The target was a DUF4440 domain-containing protein from Hymenobacter.

Target sequence: MQQQDMAKATACMSKNVRFLVNGEPVMSGRDSVTTYWLKRSFSNTSNLKPTPLQMNSDATMGYGTGYYTYDIKPMANLPKGATGRGSYMIASRKEGAIWQFAYIHLAEDPIKPNK

Starting nanobody (VHH), numbered sequentially along the chain: EVQLVESGGGVVQPGGSLRLSCAASGFTFALYNMYWYRQAAGIERELIASIAFGGLTYYVDSVKGRFTISRDNSENTMYLQMNSLRAEDTGLYYCAKDKRGGLFRSFIGRQKNLVWGQGTLVTVSS

Structure prediction before any mutation:
């Protein structure tokens, strides 16, 4: 379920994407975001599922907001795994002929073990 | 309350080995990235290694091939195996964790976003 999620996420991002998560410094650039966050983030997770709330665009720019969830697989001292969740705002820009994520802002909730 | 307790420091001759431990309590250890930092006299703390909750490791160049970070989620403990020790490895070694776990946390860590242990002293001298 998660094996190509990193490739899909990378392909959607602008080369100059800016990525923010609460408590972390702004990360700039597709390569940096892929190296420091996405690669580490997908190792034991699956089923990243957005629930959109609002989307608007004009001819060159757009944004989307919503909530997301994902599953964390069981492991030692986490027998039922965990569920991650948060909210997002993603700004997109048309660069050439294609739409790409330009600015990604996540507000993650604290993760708790599943019961 | 969160506690990180380092142990295993000591005095060793150049070329020797030490194994550091960081016993963790007060949080769900399996869900957090963990870090080893060190601080030599007169120098800021520096990251030396990290291990993600999923097990992916990172090392700075000065310790690659000599140090091995590991974790045992069943024992809530992180380890640092230090081999081929050199005088410049002398310093206070700190265990650290992210303040807030989460999918989208940097594996480098920022010092202001970490919770720290008290440190264990490693002295490499002849």
């Amino acid at each position: 379920m998660q094996q190509q999620d990193m490739a899909k996420a990378t392909a959607c991002m602008s080369k100059n994407v800016r990525f923010l998560v609460n408590g972390e410094p702004v990360m700039s650039g597709r390569d940096s975001v892929t190296t420091y966050w996405l690669k580490r983030s997908f190792s034991n997770t699956s089923n990243l599922k957005p629930t959109p709330l609002q989307m608007n665009s004009d001819a060159t720019m757009g944004y989307g907001t919503g909530y997301y969830t994902y599953d964390i697989k069981p492991m030692a001292n986490l027998p039922k795994g965990a569920t991650g969740r948060g909210s997002y705002m993603i700004a997109s820009r048309k660069e050439g002929a294609i739409w790409q994520f330009a600015y990604i802002h996540l507000a993650e909730d604290p993760i708790k073990p599943n019961k | 309350e969160v506690q990180l307790v380092e142990s295993g420091g000591g005095v060793v001759q150049p070329g020797g080995s030490l194994r550091l431990s960081c016993a963790a309590s007060g949080f769900t250890f399996a869900l957090y990235n963990m870090y080893w930092y060190r601080q030599a006299a007169g120098i800021e703390r520096e990251l030396i290694a990290s291990i993600a909750f999923g097990g992916l490791t990172y090392y700075v160049d000065s310790v690659k091939g000599r140090f091995t970070i590991s974790r045992d989620n069943s024992e809530n403990t992180m380890y640092l195996q230090m081999n081929s020790l050199r005088a410049e490895d002398t310093g206070l070694y700190y265990c650290a964790k992210d303040k807030r776990g989460g999918l989208f946390r940097s594996f480098i860590g920022r010092q202001k976003n970490l919770v720290w242990g008290q440190g264990t002293l490693v002295t490499v001298s002849s």

Every structure and binding outcome here was predicted, and none was measured.

The first step changed binder arginine 105 to leucine in CDR3, and the starting sequence, as the working design, remained the better predicted binder. Arg105 had rested against target Glu24, while the leucine variant could not be placed reliably on the target. Removing a positive charge beside an acidic residue was a plausible cause.

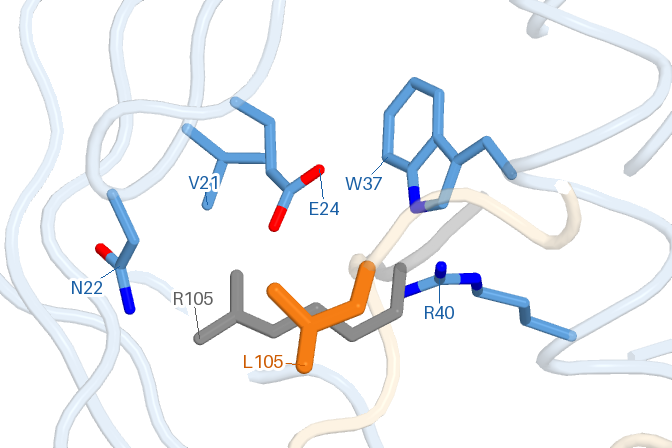
Arginine 105 to leucine near target Asn22, Glu24 and Trp37, with the old side chain gray, the new one orange and target residues blue. Each close-up shows one of several predicted models, with close polar atoms joined by dashes; the text follows the consensus of the predictions, so the two can differ.

With glycine 102 to asparagine and arginine 105 to isoleucine, predicted binding went down. Binder Gly102 had only grazed target Tyr70, Glu108 and Ile111, and the variant had no dependable pose. The charge near target Glu24 was again gone, but either mutation could have contributed, and neither was kept.

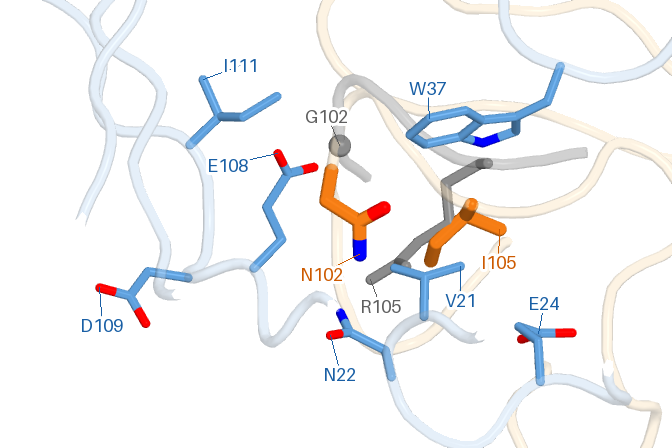
Glycine 102 to asparagine and arginine 105 to isoleucine, with target Glu24, Glu108 and Ile111.

Phenylalanine 107 to glutamate in CDR3 likely made a poorer binder than the working design and was dropped. The ring had lain against target Tyr36 and Arg40. No convincing complex emerged with glutamate, suggesting that a possible attraction to the arginine could not replace aromatic packing.

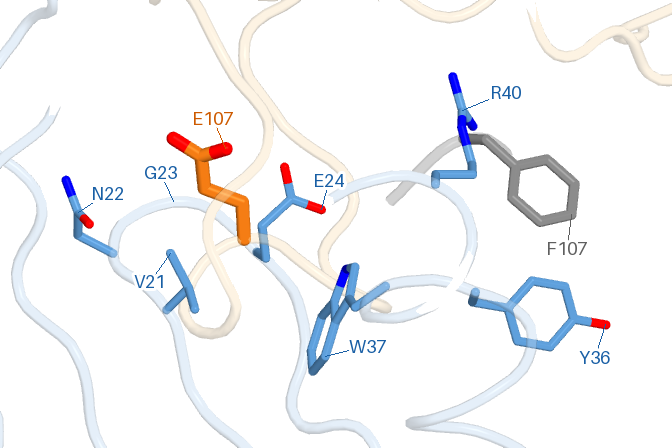
Phenylalanine 107 to glutamate, with the variant laid onto the earlier pose near target Tyr36, Trp37 and Arg40.

The leucine 56 to phenylalanine variant was predicted to bind better and became the working design. In CDR2, Leu56 had touched target Arg40, yet the new ring made no consistent contact in this model. Binder Phe104 gained packing against target Tyr70, but the local contacts did not explain the improvement.

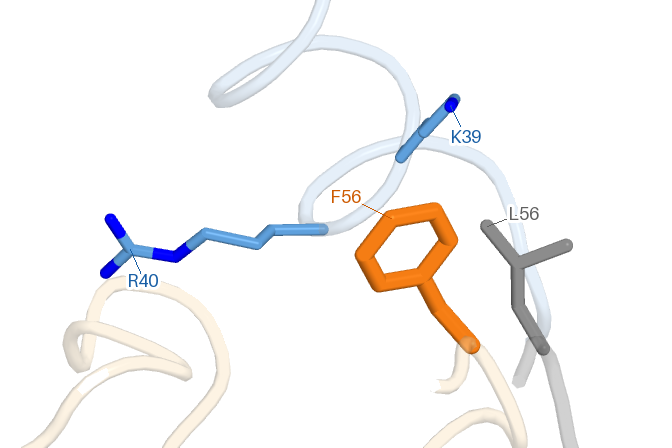
Leucine 56 to phenylalanine beside target Lys39 and Arg40.

When leucine 103 to glutamate was tried, the working design remained the better predicted binder. This CDR3 leucine had nestled against target Ser41, Thr45 and Tyr70, with a backbone hydrogen bond to Tyr70. Glutamate made only a backbone bond to target Arg40, and binder Asn113 lost its bond to target Gly23. The site appeared to prefer a nonpolar side chain, since a charge is costly to remove from water.

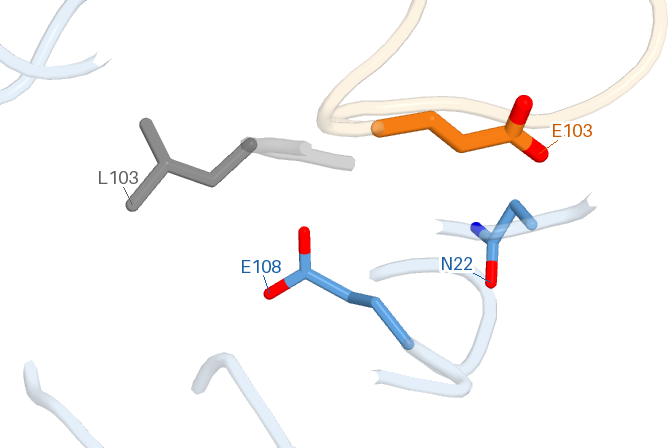
Leucine 103 to glutamate, with the old binder laid onto the new pose near target Asn22 and Glu108.

With leucine 31 to tryptophan and glycine 101 to methionine, predicted binding fell sharply, and both were discarded. Leu31 in CDR1 had sat among target Ile72, Leu78, Ala82, Ile111 and Pro113, while Gly101 in CDR3 had skimmed target Glu108 and Ile111. The variant had no reliable placement. Two larger side chains may have crowded this hydrophobic patch, though their effects could not be separated.

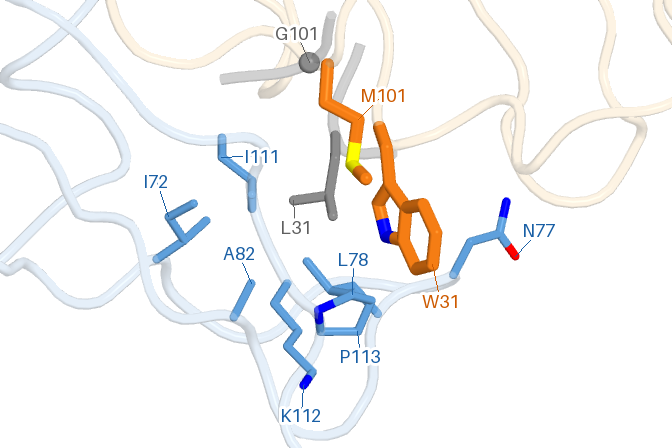
Leucine 31 to tryptophan and glycine 101 to methionine, with target Ile72, Leu78, Ile111 and Pro113.

Glycine 101 to threonine with arginine 110 to asparagine likely made a better binder, and both entered the working design. Thr101 packed against target Ile111 and hydrogen-bonded to its backbone. Arg110 in CDR3 had leaned on target Glu24 and Pro25, whereas asparagine only brushed Pro25. Binder Arg100 gained a salt bridge to target Glu24 and a bond to the Gly23 backbone. Together these gains may have outweighed packing lost at binder Thr28, Asn73 and Leu103.

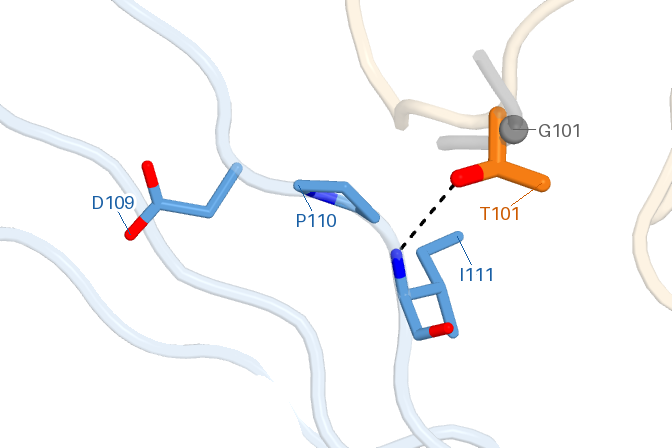
Glycine 101 to threonine beside target Asp109, Pro110 and Ile111.

The glycine 102 to arginine variant was predicted to bind worse and was set aside. Where glycine had made little contact, arginine hydrogen-bonded to target Asn22, packed against Glu108 and formed a salt bridge with Glu24. Binder Arg100, however, lost its links to target Gly23 and Glu24, and binder Phe56 lost a contact it had by then made with target Lys39. The two arginines may have competed for one acidic partner.

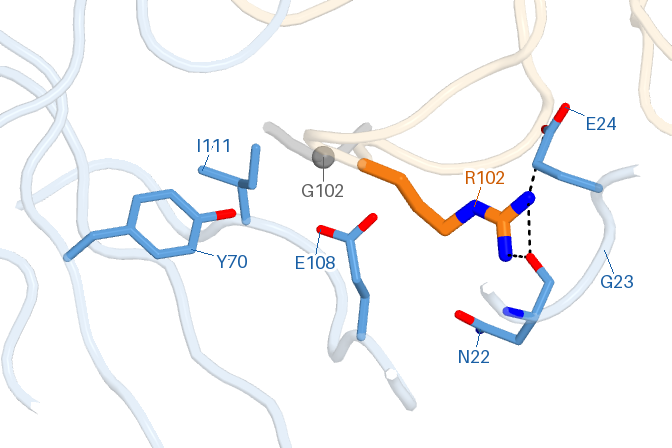
Glycine 102 to arginine among target Asn22, Gly23, Glu24 and Glu108.

When phenylalanine 56 to tyrosine and arginine 100 to alanine were combined, the working design was matched in predicted binding and stayed in place. Either ring at position 56 lay against target Lys39 and Arg40. Ala100 gave up the links to target Gly23 and Glu24, while binder Phe104 gained a backbone bond to target Trp37. The Arg100 salt bridge therefore seemed dispensable, or its loss was offset.

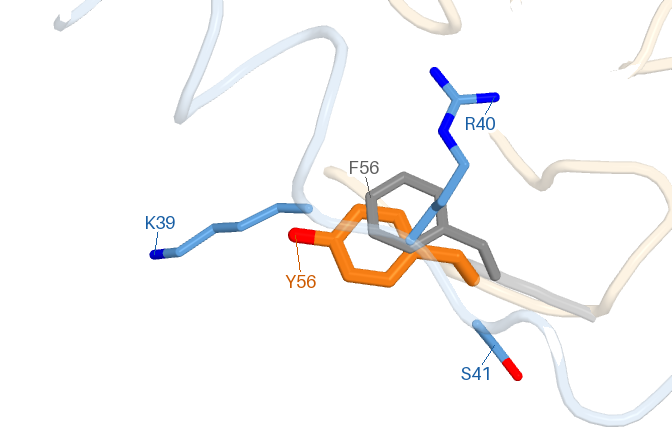
Phenylalanine 56 to tyrosine beside target Lys39, Arg40 and Ser41.

With glycine 54 to asparagine in CDR2, predicted binding stayed put, and glycine was retained. Both residues hydrogen-bonded to target Ser43 through their backbone, so the added side chain apparently contributed little.

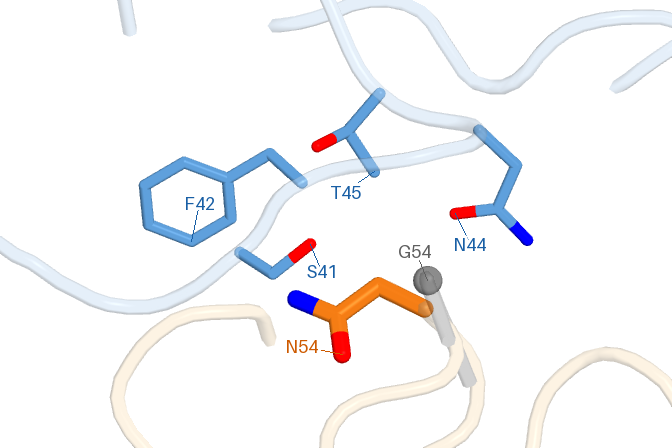
Glycine 54 to asparagine near target Ser41, Phe42, Asn44 and Thr45.

Glutamine 111 to isoleucine in the binder's CDR3 likely weakened binding and was not kept. Neither side chain held a lasting contact with the target. Among several shifts elsewhere, binder Leu103 lost its packing against target Phe42, and binder Asp98 came near the like charge of target Glu24. An indirect effect on loop shape was possible, but no direct contact explained the result.

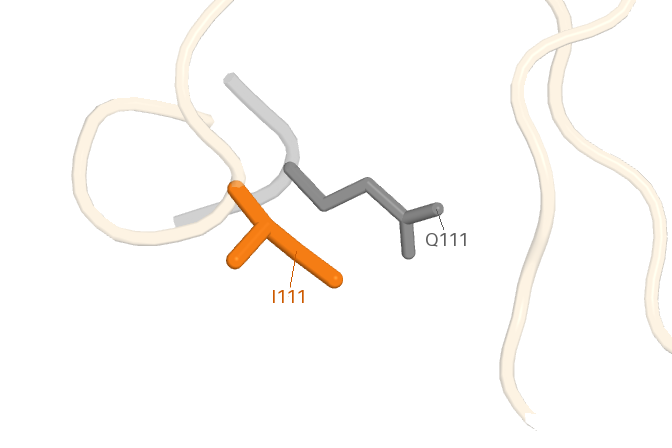
Binder glutamine 111 to isoleucine, with no target residue close enough to be drawn.

The variant carrying leucine 103 to aspartate and phenylalanine 107 to tyrosine was predicted to bind far worse and was rejected. Asp103 lost the leucine's packing against target Phe42, Thr45 and Tyr70 and its backbone bonds to Tyr70 and Glu108. Tyr107 still met target Tyr36 and also reached Met27, while binder Gly54 and Arg100 lost their polar links. The earlier glutamate result made aspartate the likelier cause, although this step did not isolate it.

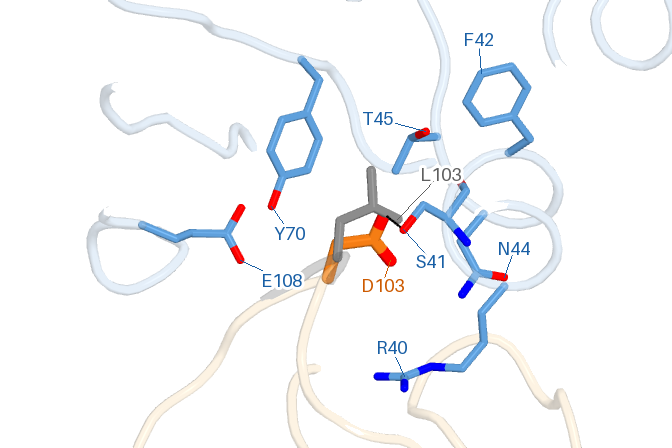
Leucine 103 to aspartate among target Phe42, Thr45, Tyr70 and Glu108.

When threonine 101 to serine went ahead, the working design was outperformed in predicted binding, and serine was carried forward. It kept both the packing and the hydrogen bond with target Ile111. Binder Arg105 gained a salt bridge to target Glu108 and binder Asn110 settled against target Pro25, while binder Gly54 and Arg100 lost their polar links. Removing a methyl group may have let the loop seat differently without sacrificing the hydroxyl.

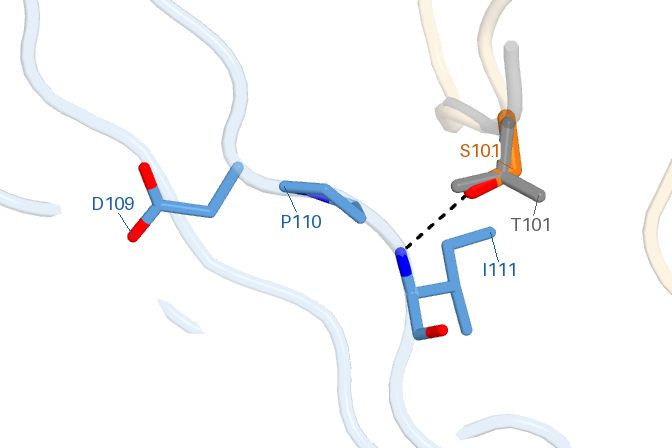
Threonine 101 to serine beside target Asp109, Pro110 and Ile111.

With alanine 30 to leucine and leucine 31 to isoleucine, predicted binding dropped steeply, so CDR1 was left unchanged. Leu30 kept the contact with target Met75 and added Leu78, but Ile31 reached only Ile111 in the target's hydrophobic patch. Framework Ser74 also lost its backbone bond to target Asn77. Isoleucine branches closer to the backbone and may have fitted poorly, or the larger neighbor may have displaced it.

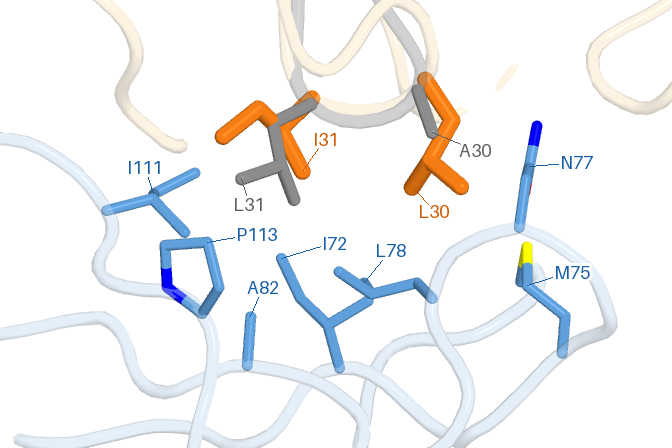
Alanine 30 to leucine and leucine 31 to isoleucine, with target Ile72, Met75, Leu78 and Ile111.

Arginine 100 to threonine with phenylalanine 104 to tyrosine likely made a poorer binder, and neither was adopted. Arg100 had by now only grazed target Asn22 and Gly23, and threonine made no stable contact. Tyr104 kept the ring's packing against target Trp37, Tyr68, Leu106 and Glu108 and added Phe19 and Ser41, but lost the backbone bond to Trp37. Binder Arg105 also lost its bonds to target Asn22. The extra hydroxyl may have suited this largely nonpolar pocket poorly, though Thr100 could have contributed.

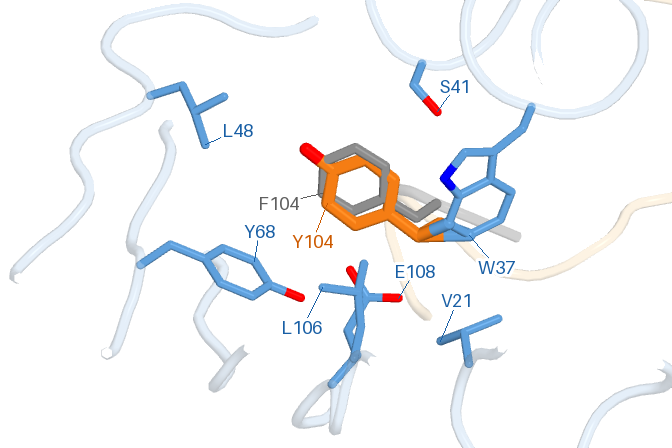
Phenylalanine 104 to tyrosine among target Trp37, Tyr68, Leu106 and Glu108.

The phenylalanine 104 to histidine variant was predicted to bind far worse and was discarded. Histidine made new hydrogen bonds to target Trp37 and Glu108 but lost the packing against Tyr68 and the backbone bond to Trp37. Binder Arg105 lost its salt bridge to target Glu108, and binder Leu31 and Leu103 parted from target Ile72 and Phe42, respectively. Polar bonds apparently could not compensate for a smaller, less hydrophobic ring.

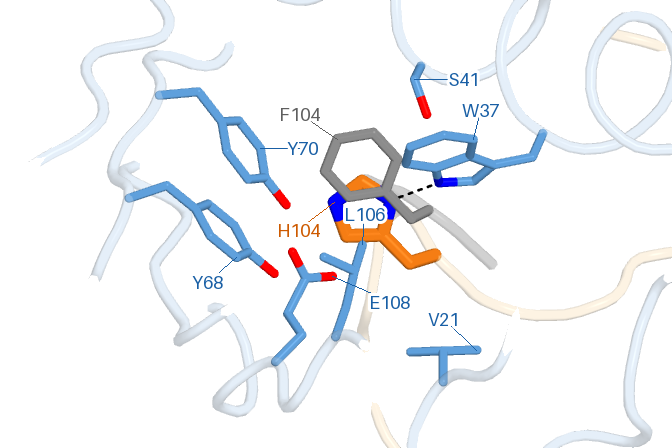
Phenylalanine 104 to histidine among target Val21, Trp37, Tyr68, Leu106 and Glu108.

When glycine 54 to proline was tried, the working design remained the better predicted binder. Proline packed against target Ser41 and Asn44, which glycine had scarcely reached, so lost contact was not the explanation. Since asparagine had been tolerated, proline's restricted backbone may have distorted CDR2.

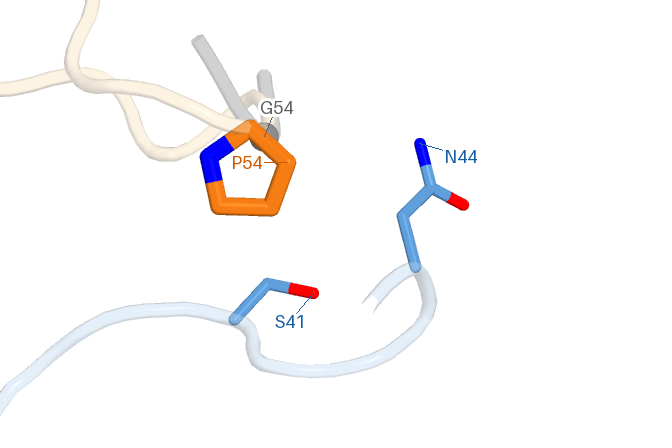
Glycine 54 to proline beside target Ser41 and Asn44.

With leucine 103 to arginine, predicted binding went down by a large margin, and leucine stayed. Arginine preserved the packing against target Phe42, Thr45 and Tyr70 and added a bond to the Ser41 backbone, though the backbone bond to target Arg40 disappeared. The contacts alone did not explain so large a drop. Alongside the acidic variants, it suggested that this site disfavored charge of either sign.

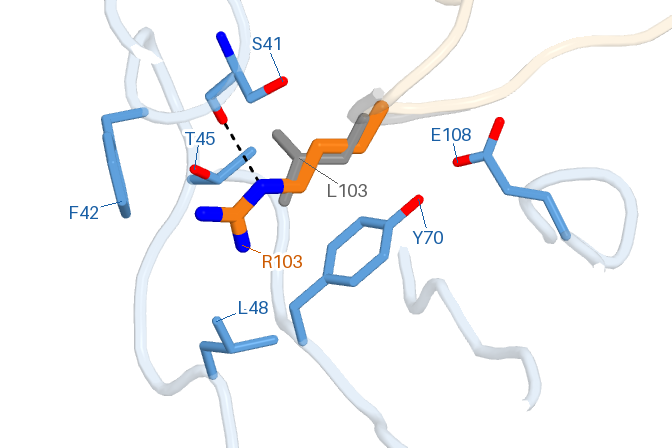
Leucine 103 to arginine among target Ser41, Phe42, Thr45 and Tyr70.

The best design overall carried leucine 56 to phenylalanine, glycine 101 to serine and arginine 110 to asparagine. It was predicted to bind far better than the start, with moderate confidence in the modelled interface.

Final sequence: EVQLVESGGGVVQPGGSLRLSCAASGFTFALYNMYWYRQAAGIERELIASIAFGGFTYYVDSVKGRFTISRDNSENTMYLQMNSLRAEDTGLYYCAKDKRSGLFRSFIGNQKNLVWGQGTLVTVSS

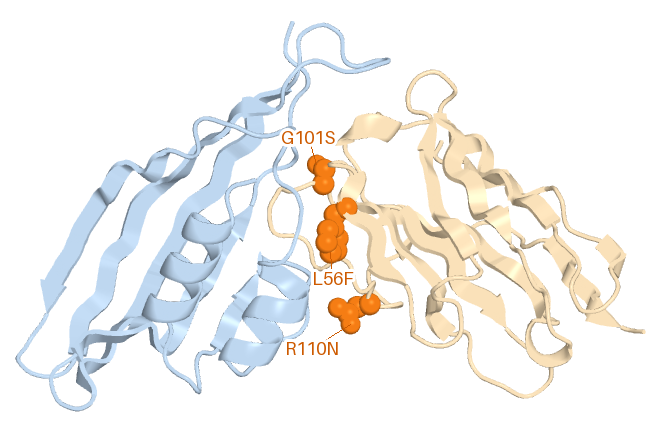
The final complex, with the target pale blue, the binder pale orange and side chains that differ from the start as orange spheres.

The predictions favored a binder built around three hydrophobic anchors. Leu31 fitted the target patch of Ile72, Leu78, Ala82, Ile111 and Pro113. Binder Leu103 lay against target Phe42, Thr45 and Tyr70, and binder Phe104 against target Trp37, Tyr68 and Leu106, both secured by backbone hydrogen bonds.

Around those anchors, the models favored a small hydroxyl side chain at binder position 101, serine over threonine, facing target Ile111. They also preferred arginine at 105, which paired with target Glu24 and Glu108, and aromatic rings at 56, beside target Lys39 and Arg40, and at 107, beside target Tyr36. Binder Asn110 was favored only as part of a pair of mutations, and framework Asn73, Ser74 and Asn76 held target Asn77 but were never varied.

The predictions argued against charge at binder position 103, a more polar ring at 104, aliphatic replacements at 105, glutamate at 107, arginine at 102, isoleucine at 111 and proline at 54. Reshaping Leu31 also looked unfavorable, though it was only tried alongside other mutations. Preserving the fit and nonpolar character of the anchors appeared to matter more for predicted binding than adding contacts.